Student: The target is a bacterial NifU family protein: MDTIEKIKTIINLIKPYIIADGGDLQFVDYLDGIVYIRMLGTCAGCPMRRITFNNTIKANIMDQVDEVKDVVLLTD

The starting antibody Fv, numbered sequentially along each chain, is: VH: QVQLQQSGPELVKPGASVKMSCKASGYTFTDNVIGWVKQRTGQGLEWIGEIIPEYGIAYYNEKFKDKATLTADKSSNTAYMQLSSLTSEDSAVYFCARSLDGRLRRFDYWGQGTTVTVSS VL: DIELTQSPASLSASVGETVTITCRASGNIAISLAWYQQKQGKSPQLLVYKASKLADGVPSRFSGSGSGTQYSLKINSLQPEDFGSYYCQHSLGYLRVTFGGGTKLEIK

The predicted pose of the binder on its target:
């Protein structure tokens, strides 16, 4: 399974929990070992957004996809 | 060495509240999540919730949202759990545990447990 | 919510035997599965994480395997200190830490 397919699989497994909380999660790109993601909805623009991202989404992707160097939350 | 030292046993009456502590040592307290787990006598493990000490932000299992309150004090490297409106169903051993690799919810070090007995 | 079903609920075995404990998830949890050992009167101890990685200090006679919905913990050549309870746990998703019901491993 290629790296992008692994990343999308993890995102799709997490996504229902984010949707249940009134948000959404979009894969944007993977470049030079860095995953780019957009978080939408209830906390998209709040300070809690980064804490939720770092402790759930980023942590799970980096744990399960060894070649990923970082996961970045895109603003806008 | 990483240690989580929990407060001693509590014997309490129904309807009361109890607050227990989990003092961390041997690592940088704000680097890891502290999770809390309930175990009734002869039963399995049940996740209560977790606290992120860096921000003082807690996440709860829905079942415990109205029962447990999680806090942390960075100056004393101590996490706390308060249980309110105690009933016999709250009699259990309560463990605190440190997350593996910082923010992941896999727990590599556990406290020794705090036994709460709710007697009628 | 994802449920974890462990089997067997209890198991008797002799020192030197090899045993396998299973954990079935009600939905795909990728490899987000951990195994814990708990001896009577003690705290749980992490054995395996990411389905197959041994935690520090865990003897190589322990091994984990599986992916998706099906996971196993294998203990080769049981030692006296291996008797106790074993729990699987998943942590995929926000606020979705769930433990299996446990497997009690007793000396025969």
């Amino acid at each position: 399974m290629d790296t992008i397919e692994k990343i999308k699989t993890i995102i799709n497994l997490i996504k229902p929990y984010i949707i249940a909380d009134g948000g959404d999660l979009q894969f944007v790109d993977y470049l030079d070992g860095i995953v780019y993601i957009r978080m939408l909805g209830t906390c998209a623009g709040c300070p809690m957004r980064r804490i939720t991202f770092n402790n759930t989404i980023k942590a799970n992707i980096m744990d399960q996809v060894d070649e990923v160097k970082d996961v970045v939350l895109l603003t806008d | 060495q990483v240690q989580l030292q929990q407060s001693g046993p509590e014997l309490v009456k129904p309807g009361a509240s109890v607050k227990m502590s989990c003092k961390a040592s041997g690592y940088t307290f704000t680097d890891n999540v502290i999770g809390w787990v309930k175990q009734r006598t002869g039963q399995g493990l049940e996740w209560i919730g977790e606290i992120i000490p860096e921000y003082g932000i807690a996440y709860y299992n829905e079942k415990f949202k109205d029962k447990a309150t999680l806090t942390a004090d960075k100056s004393s490297n101590t996490a706390y759990m308060q249980l309110s409106s105690l009933t016999s169903e709250d009699s259990a051993v309560y463990f605190c545990a440190r997350s593996l690799d910082g923010r992941l919810r896999r727990f590599d070090y556990w406290g020794q447990g705090t036994t709460v007995t709710v007697s009628s | 919510d994802i449920e974890l079903t462990q089997s067997p609920a209890s198991l008797s075995a002799s020192v030197g035997e090899t045993v396998t404990i299973t954990c079935r998830a009600s939905g795909n949890i990728a490899i987000s599965l951990a195994w814990y050992q708990q001896k009577q009167g003690k705290s749980p101890q992490l054995l395996v994480y990411k389905a197959s990685k041994l935690a520090d200090g865990v003897p190589s006679r322990f091994s984990g395997s599986g992916s998706g919905t099906q996971y196993s913990l294998k203990i080769n050549s049981l030692q006296p200190e291996d008797f106790g309870s074993y729990y699987c746990q998943h942590s995929l998703g926000y606020l979705r830490v769930t433990f299996g019901g446990g497997t009690k491993l007793e000396i025969k």

All structures and binding effects here are computed predictions, with no experimental measurements behind them.

Explain briefly how light Arg96Gln changes binding to the target.

Tutor: It leaves predicted binding as is. In CDR-L3, arginine rests against target Tyr17, which the shorter glutamine only grazes. Light Tyr94 gains a hydrogen bond to target Asp21, while the heavy chain loses contacts with target Asn55. The starting sequence remains the working design.

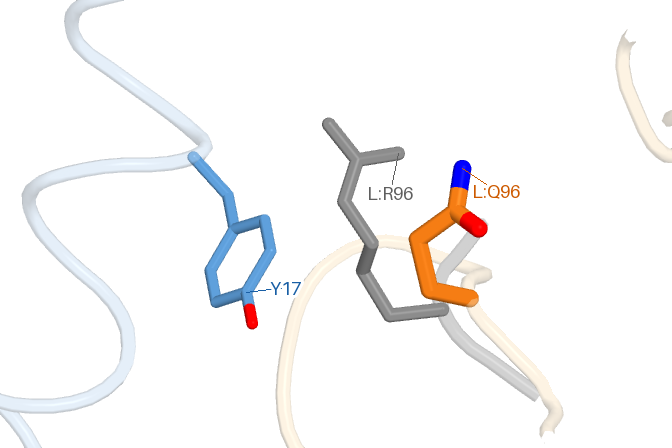
Light Arg96Gln beside target Tyr17, with the old side chain gray, the new one orange and target residues blue. Throughout, dashed lines are the polar contacts of just the one model drawn; a bond that most other predictions lack is treated as absent in the text.

Student: Does the heavy Leu104Pro variant lose affinity?

Tutor: No, it gains a great deal of predicted affinity and becomes the working design. Proline keeps leucine's contacts with target Ala59 and Asp63 and adds Asn60. Heavy Asp101, Arg105 and the Gly102 backbone form new hydrogen bonds to target Asn55, though some packing elsewhere is lost. Proline restricts the backbone, so it may hold CDR-H3 in a shape that suits this helical surface.

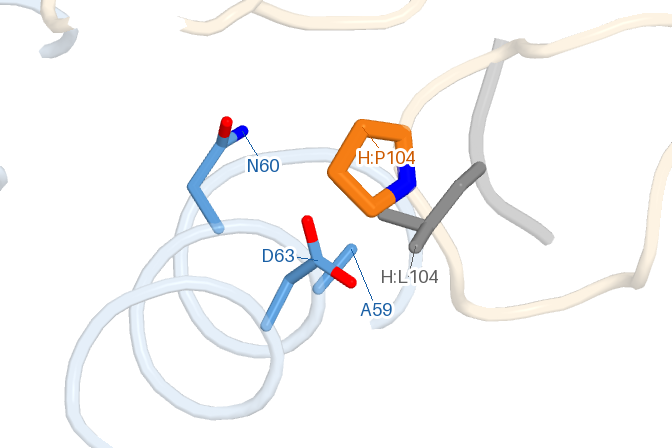
Heavy Leu104Pro with target Ala59, Asn60 and Asp63.

Student: Is light Asn28Ala/Leu92Lys a stronger binder?

Tutor: No, it is predicted to be far weaker and is dropped. Both original residues touch target Leu13, and light Leu92 also reaches target Ile14 and Asn60. The variant has no reliable pose. A charge on that largely hydrophobic patch could be costly, but the two substitutions cannot be separated.

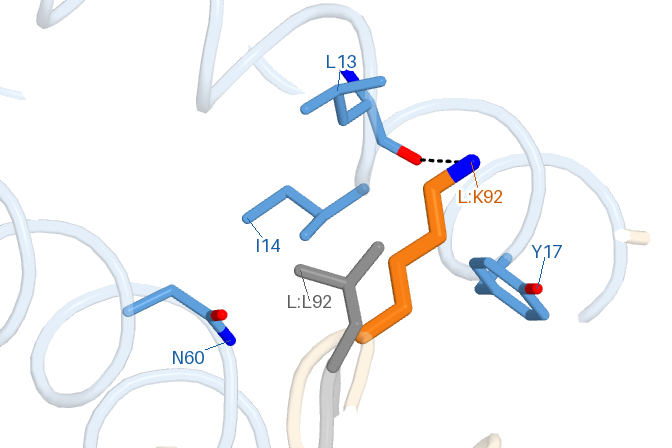
Light Leu92Lys with target Leu13, Ile14, Tyr17 and Asn60.

Student: With light Gly93Pro/Tyr94Gly, is binding tightened or loosened?

Tutor: Seemingly neither in the model, so the working design stands. Where glycine had no stable contact, proline meets target Ile14 and Tyr17 and makes a backbone hydrogen bond to Asn60. Removing the tyrosine sacrifices a hydrogen bond to target Thr52 and packing against Thr52 and Thr56. Gain and loss may cancel.

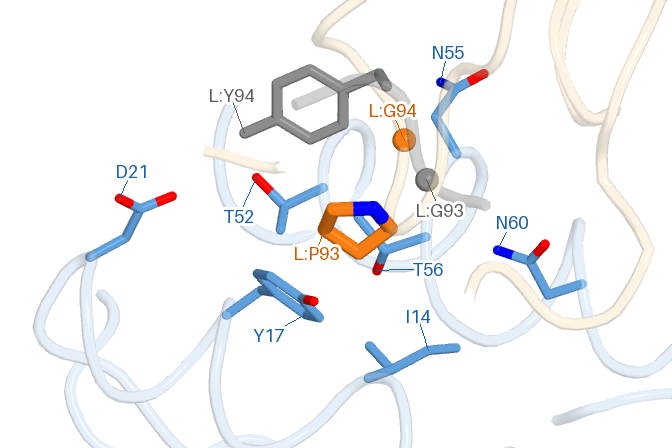
Light Gly93Pro/Tyr94Gly with target residues including Ile14, Tyr17, Thr52 and Thr56.

Student: How does light Gly93Ile change binding?

Tutor: Predicted binding hardly moves, and the substitution is set aside. Isoleucine lies against target Ile14 and Tyr17, and the light Leu92 backbone gains a hydrogen bond to target Asn60. There is apparently room here, but added contacts alone do not guarantee improvement.

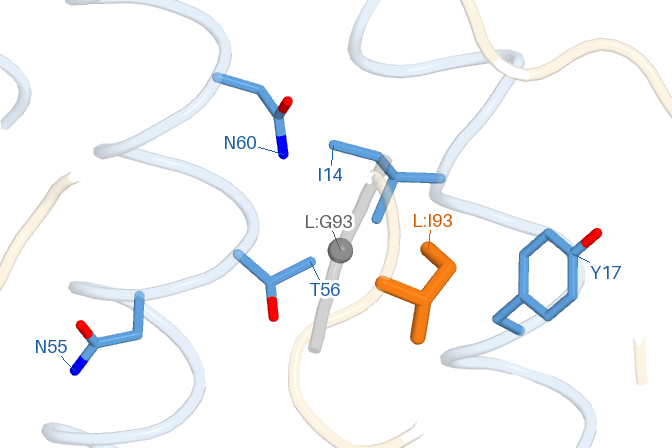
Light Gly93Ile with target residues including Ile14, Tyr17 and Asn60.

Student: Does light Ala30Val/Ile31Thr lose affinity?

Tutor: Yes, predicted affinity falls, so it is not kept. In CDR-L1, valine touches target Thr9 but lacks alanine's backbone hydrogen bond to target Gln64. Threonine bonds to Gln64, which isoleucine only brushed. Meanwhile, heavy Asp101, Gly102 and Arg105 lose their bonds to target Asn55, suggesting a shift felt across the interface.

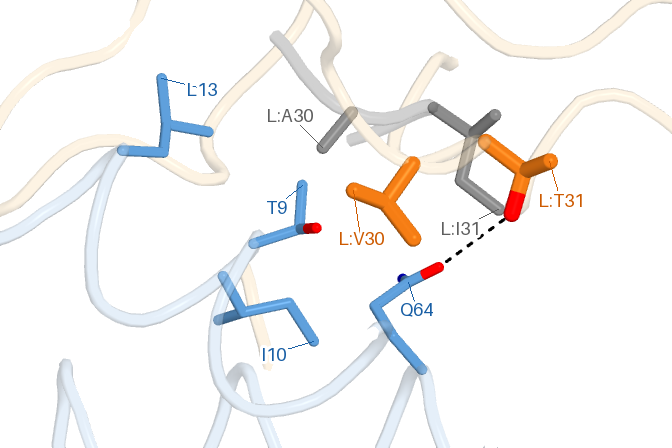
Light Ala30Val/Ile31Thr with target Thr9, Ile10, Leu13 and Gln64.

Student: Is heavy Gly102Asp with light Leu95Ile a stronger binder?

Tutor: No, it is much weaker in the prediction and is discarded. Light Ile95 reaches target Tyr17, whereas leucine skimmed target Asp21. Heavy position 102 loses its backbone hydrogen bond to target Asn55, and heavy Asp101 loses its bond too. The loop may need glycine's small size or flexibility, though neither substitution is isolated.

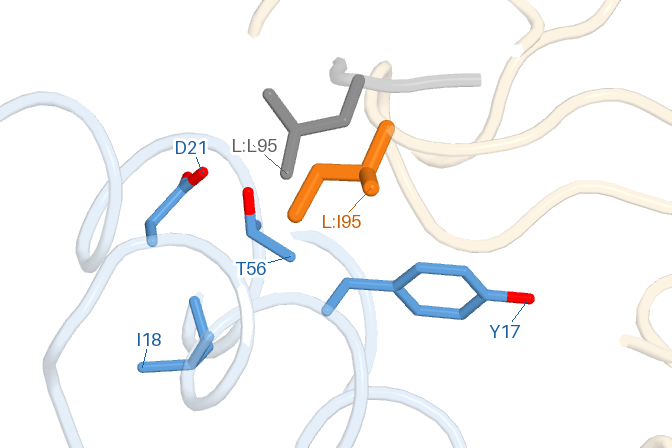
Light Leu95Ile with target Tyr17, Ile18, Asp21 and Thr56.

Student: Does heavy Gly102Glu/Arg106Ser tighten or loosen binding?

Tutor: It loosens it sharply, by the look of the prediction, and the working design stays. No dependable pose emerges. The substitutions replace the glycine bonded to target Asn55 and the arginine salt-bridged to target Asp63. Making CDR-H3 more negative near that aspartate could also hurt.

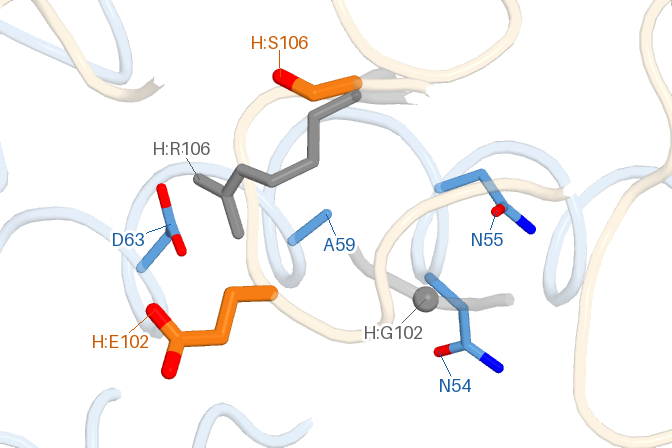
Heavy Gly102Glu/Arg106Ser laid onto the working design's pose, with target Asn54, Asn55, Ala59 and Asp63.

Student: What does light Ile31Leu do to binding?

Tutor: The predicted effect is negligible, so isoleucine stays. It only grazes target Gln64, and leucine makes no lasting contact, so little seems to be at stake.

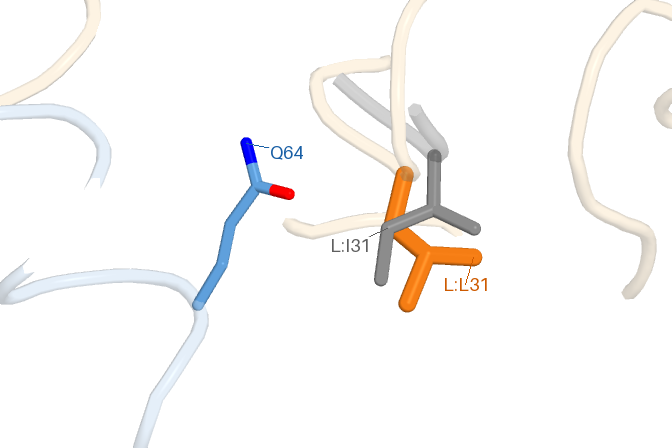
Light Ile31Leu near target Gln64.

Student: Does heavy Pro104Leu with light Tyr94Arg lose affinity?

Tutor: Yes, the predicted loss is large, with no trustworthy pose, and the pair is rejected. It removes the proline against target Ala59, Asn60 and Asp63, and the ring against target Thr52 and Thr56. Undoing the earlier proline gain could account for much of this, leaving arginine's share uncertain.

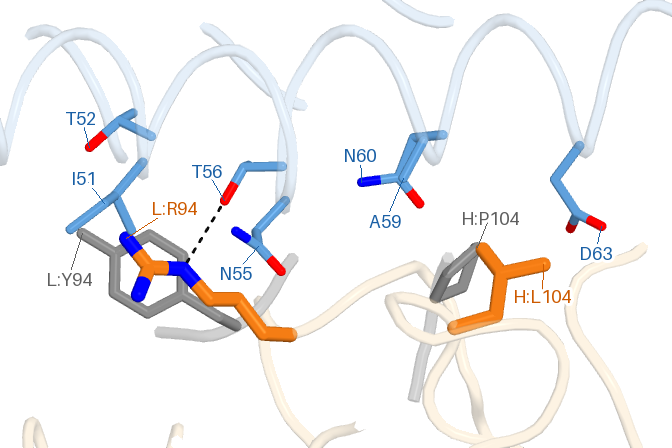
Heavy Pro104Leu and light Tyr94Arg with target residues including Thr52, Thr56, Ala59 and Asp63.

Student: Is heavy Asp101Tyr with light Gly93Ile a stronger binder?

Tutor: Yes, it is predicted to be stronger and becomes the working design. Aspartate bonded only to target Asn55, whereas tyrosine, with its broad ring and hydroxyl, packs against and hydrogen-bonds to both Asn54 and Asn55. Light Ile93 again meets target Ile14 and Tyr17. Since isoleucine alone changed little, tyrosine probably drives the gain, although the two may cooperate.

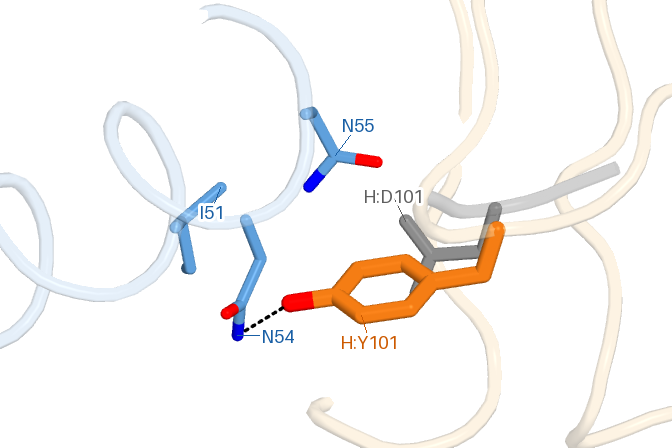
Heavy Asp101Tyr with target Ile51, Asn54 and Asn55.

Student: With heavy Tyr59Phe/Gly102Leu, is binding tightened or loosened?

Tutor: Loosened, the model suggests, so neither is carried forward. In CDR-H2, phenylalanine preserves tyrosine's contacts with target Met48 and Ile51. Leucine touches target Asn54 but forfeits glycine's backbone bond to Asn55, while heavy Tyr101 loses its hold on Asn54. Crowding at position 102 is the likelier cause.

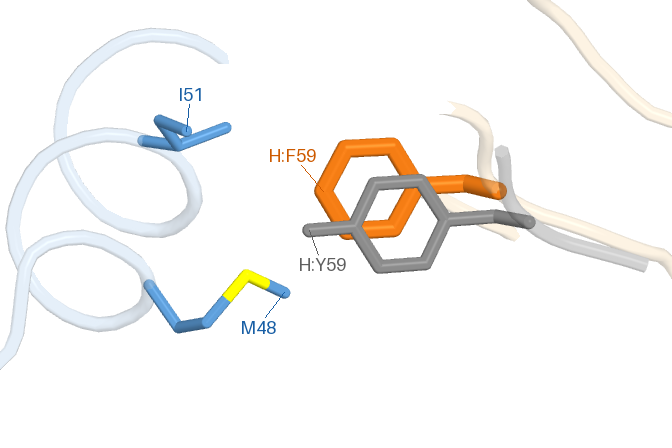
Heavy Tyr59Phe with target Met48 and Ile51.

Student: How does light Ala30Gly/Tyr94Phe change binding?

Tutor: It boosts predicted binding, making this the working design. Phenylalanine retains tyrosine's current packing against target Ile51 and Asn55 and its backbone bond to Thr56, so the hydroxyl looks dispensable. Glycine gives up the backbone bond to target Gln64, while light Leu92 gains contacts with target Leu13 and Tyr17. Better hydrophobic seating may outweigh that loss and heavy Arg103's lost salt bridge to target Asp63, but neither substitution can be credited alone.

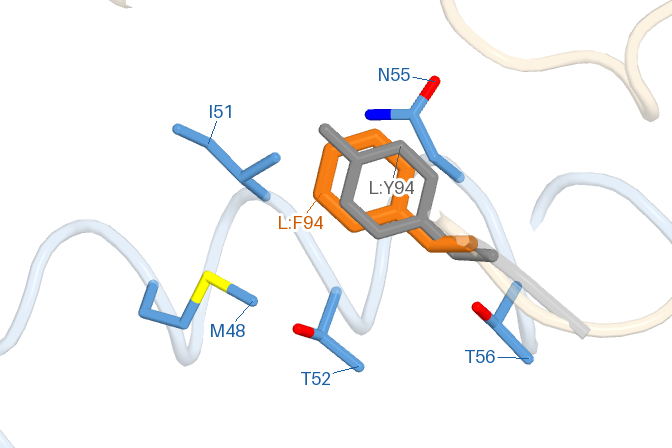
Light Tyr94Phe with target residues including Ile51, Asn55 and Thr56.

Student: Does light Lys50Arg/Phe94Arg lose affinity?

Tutor: Yes, predicted affinity drops steeply, and the pair is dropped. In CDR-L2, Arg50 trades lysine's hydrogen bond to the target Asp63 backbone for a salt bridge with that residue. Light Arg94 pairs with target Asp21 but abandons Ile51 and Asn55. Two new salt bridges apparently fail to repay the losses, perhaps because charged groups are costly to pull from water.

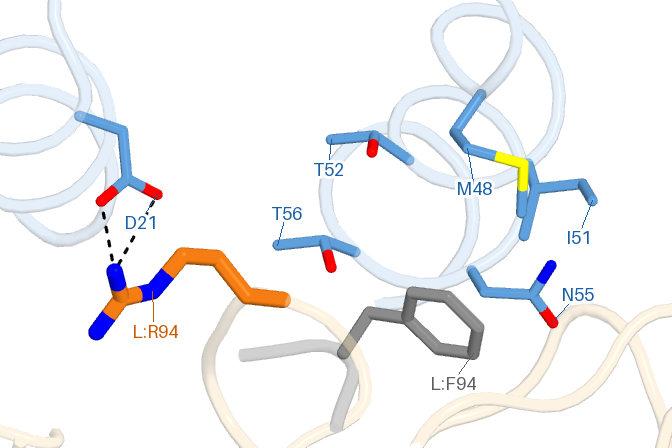
Light Phe94Arg with target residues including Asp21, Ile51, Asn55 and Thr56.

Student: Is heavy Ile57Met a stronger binder?

Tutor: No, it is expected to bind about as well and is not adopted. Isoleucine scarcely reaches target Ile51, while the longer methionine packs against it and Pro47. That extra CDR-H2 contact seems to matter little.

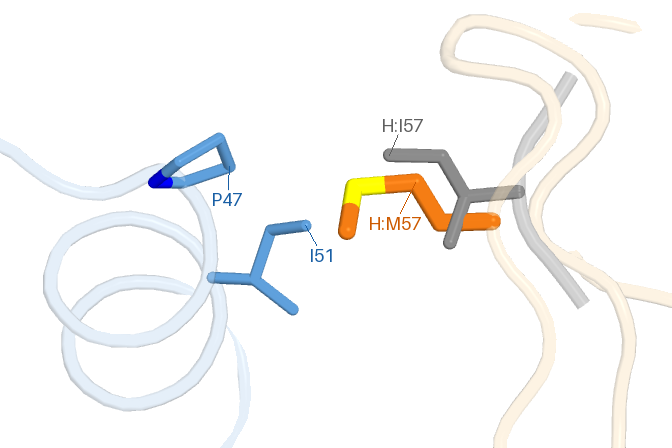
Heavy Ile57Met with target Pro47 and Ile51.

Student: With heavy Arg105Lys and light Lys50Val, is binding tightened or loosened?

Tutor: Greatly loosened in the prediction, so the working design holds. Heavy Lys105 keeps the charge but loses arginine's hydrogen bond to target Asn55. Light Val50 still touches target Asp63, but its side chain cannot bond to that backbone. Either loss could matter, and new salt bridges elsewhere do not appear to compensate.

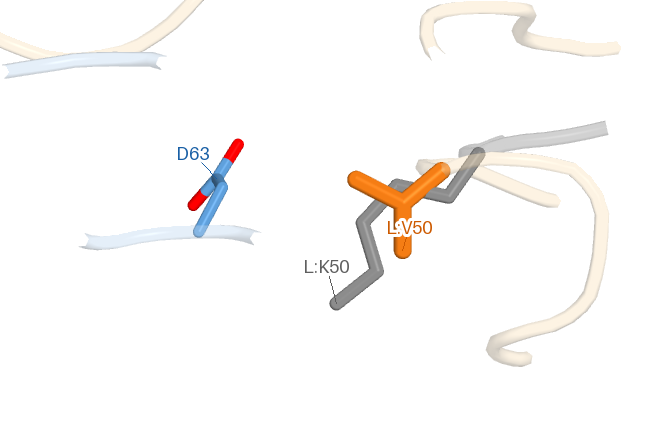
Light Lys50Val with target Asp63.

Student: What does heavy Val33Ile do to binding?

Tutor: It leaves predicted binding essentially unchanged, and valine stays. Neither side chain makes a consistent target contact from this CDR-H1 position.

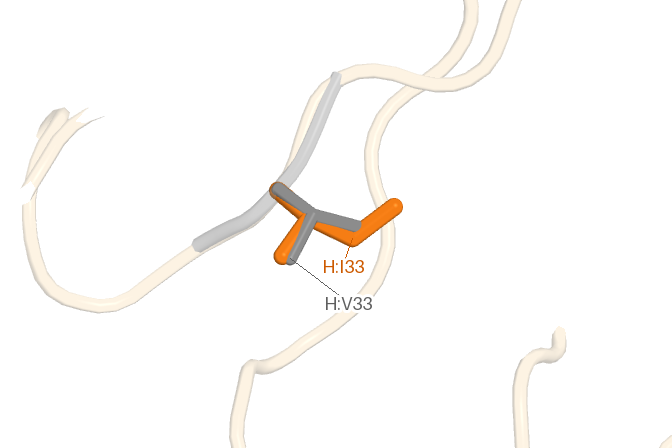
Heavy Val33Ile, with no target residue close enough to draw.

Student: Which design is best overall?

Tutor: The one carrying heavy Asp101Tyr/Leu104Pro and light Ala30Gly/Gly93Ile/Tyr94Phe. It has a confidently modelled interface and is predicted to bind far better than the start: VH: QVQLQQSGPELVKPGASVKMSCKASGYTFTDNVIGWVKQRTGQGLEWIGEIIPEYGIAYYNEKFKDKATLTADKSSNTAYMQLSSLTSEDSAVYFCARSLYGRPRRFDYWGQGTTVTVSS VL: DIELTQSPASLSASVGETVTITCRASGNIGISLAWYQQKQGKSPQLLVYKASKLADGVPSRFSGSGSGTQYSLKINSLQPEDFGSYYCQHSLIFLRVTFGGGTKLEIK

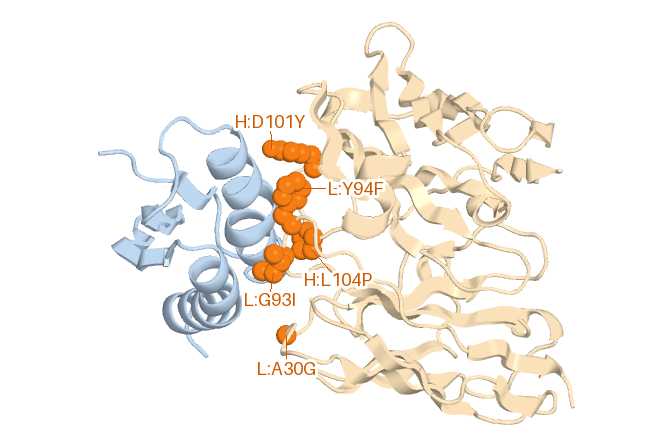
The final complex, with the target pale blue, the binder pale orange and side chains that differ from the start as orange spheres.

Student: What does this target want from a binder?

Tutor: The predictions favor a CDR-H3 shaped to the target's helical surface from Asn54 to Asp63. On the heavy chain, that means Tyr101 against target Asn54 and Asn55, Gly102 and Arg105 bonding to Asn55, rigid Pro104 against Ala59 and Asn60, and Arg106 pairing with Asp63.

On the light chain, they favor hydrophobic Leu92 and Ile93 at the target's Leu13, Ile14 and Tyr17 patch, aromatic Phe94 against target Ile51 and Asn55, a small residue at 30, and Lys50 bonding to the target Asp63 backbone.

They argue against any side chain at heavy 102, positive charges at light 92 or 94, and giving up hydrogen bonds to target Asn55 for contacts elsewhere. Those warnings come from paired substitutions, so the blame on any single position remains an inference.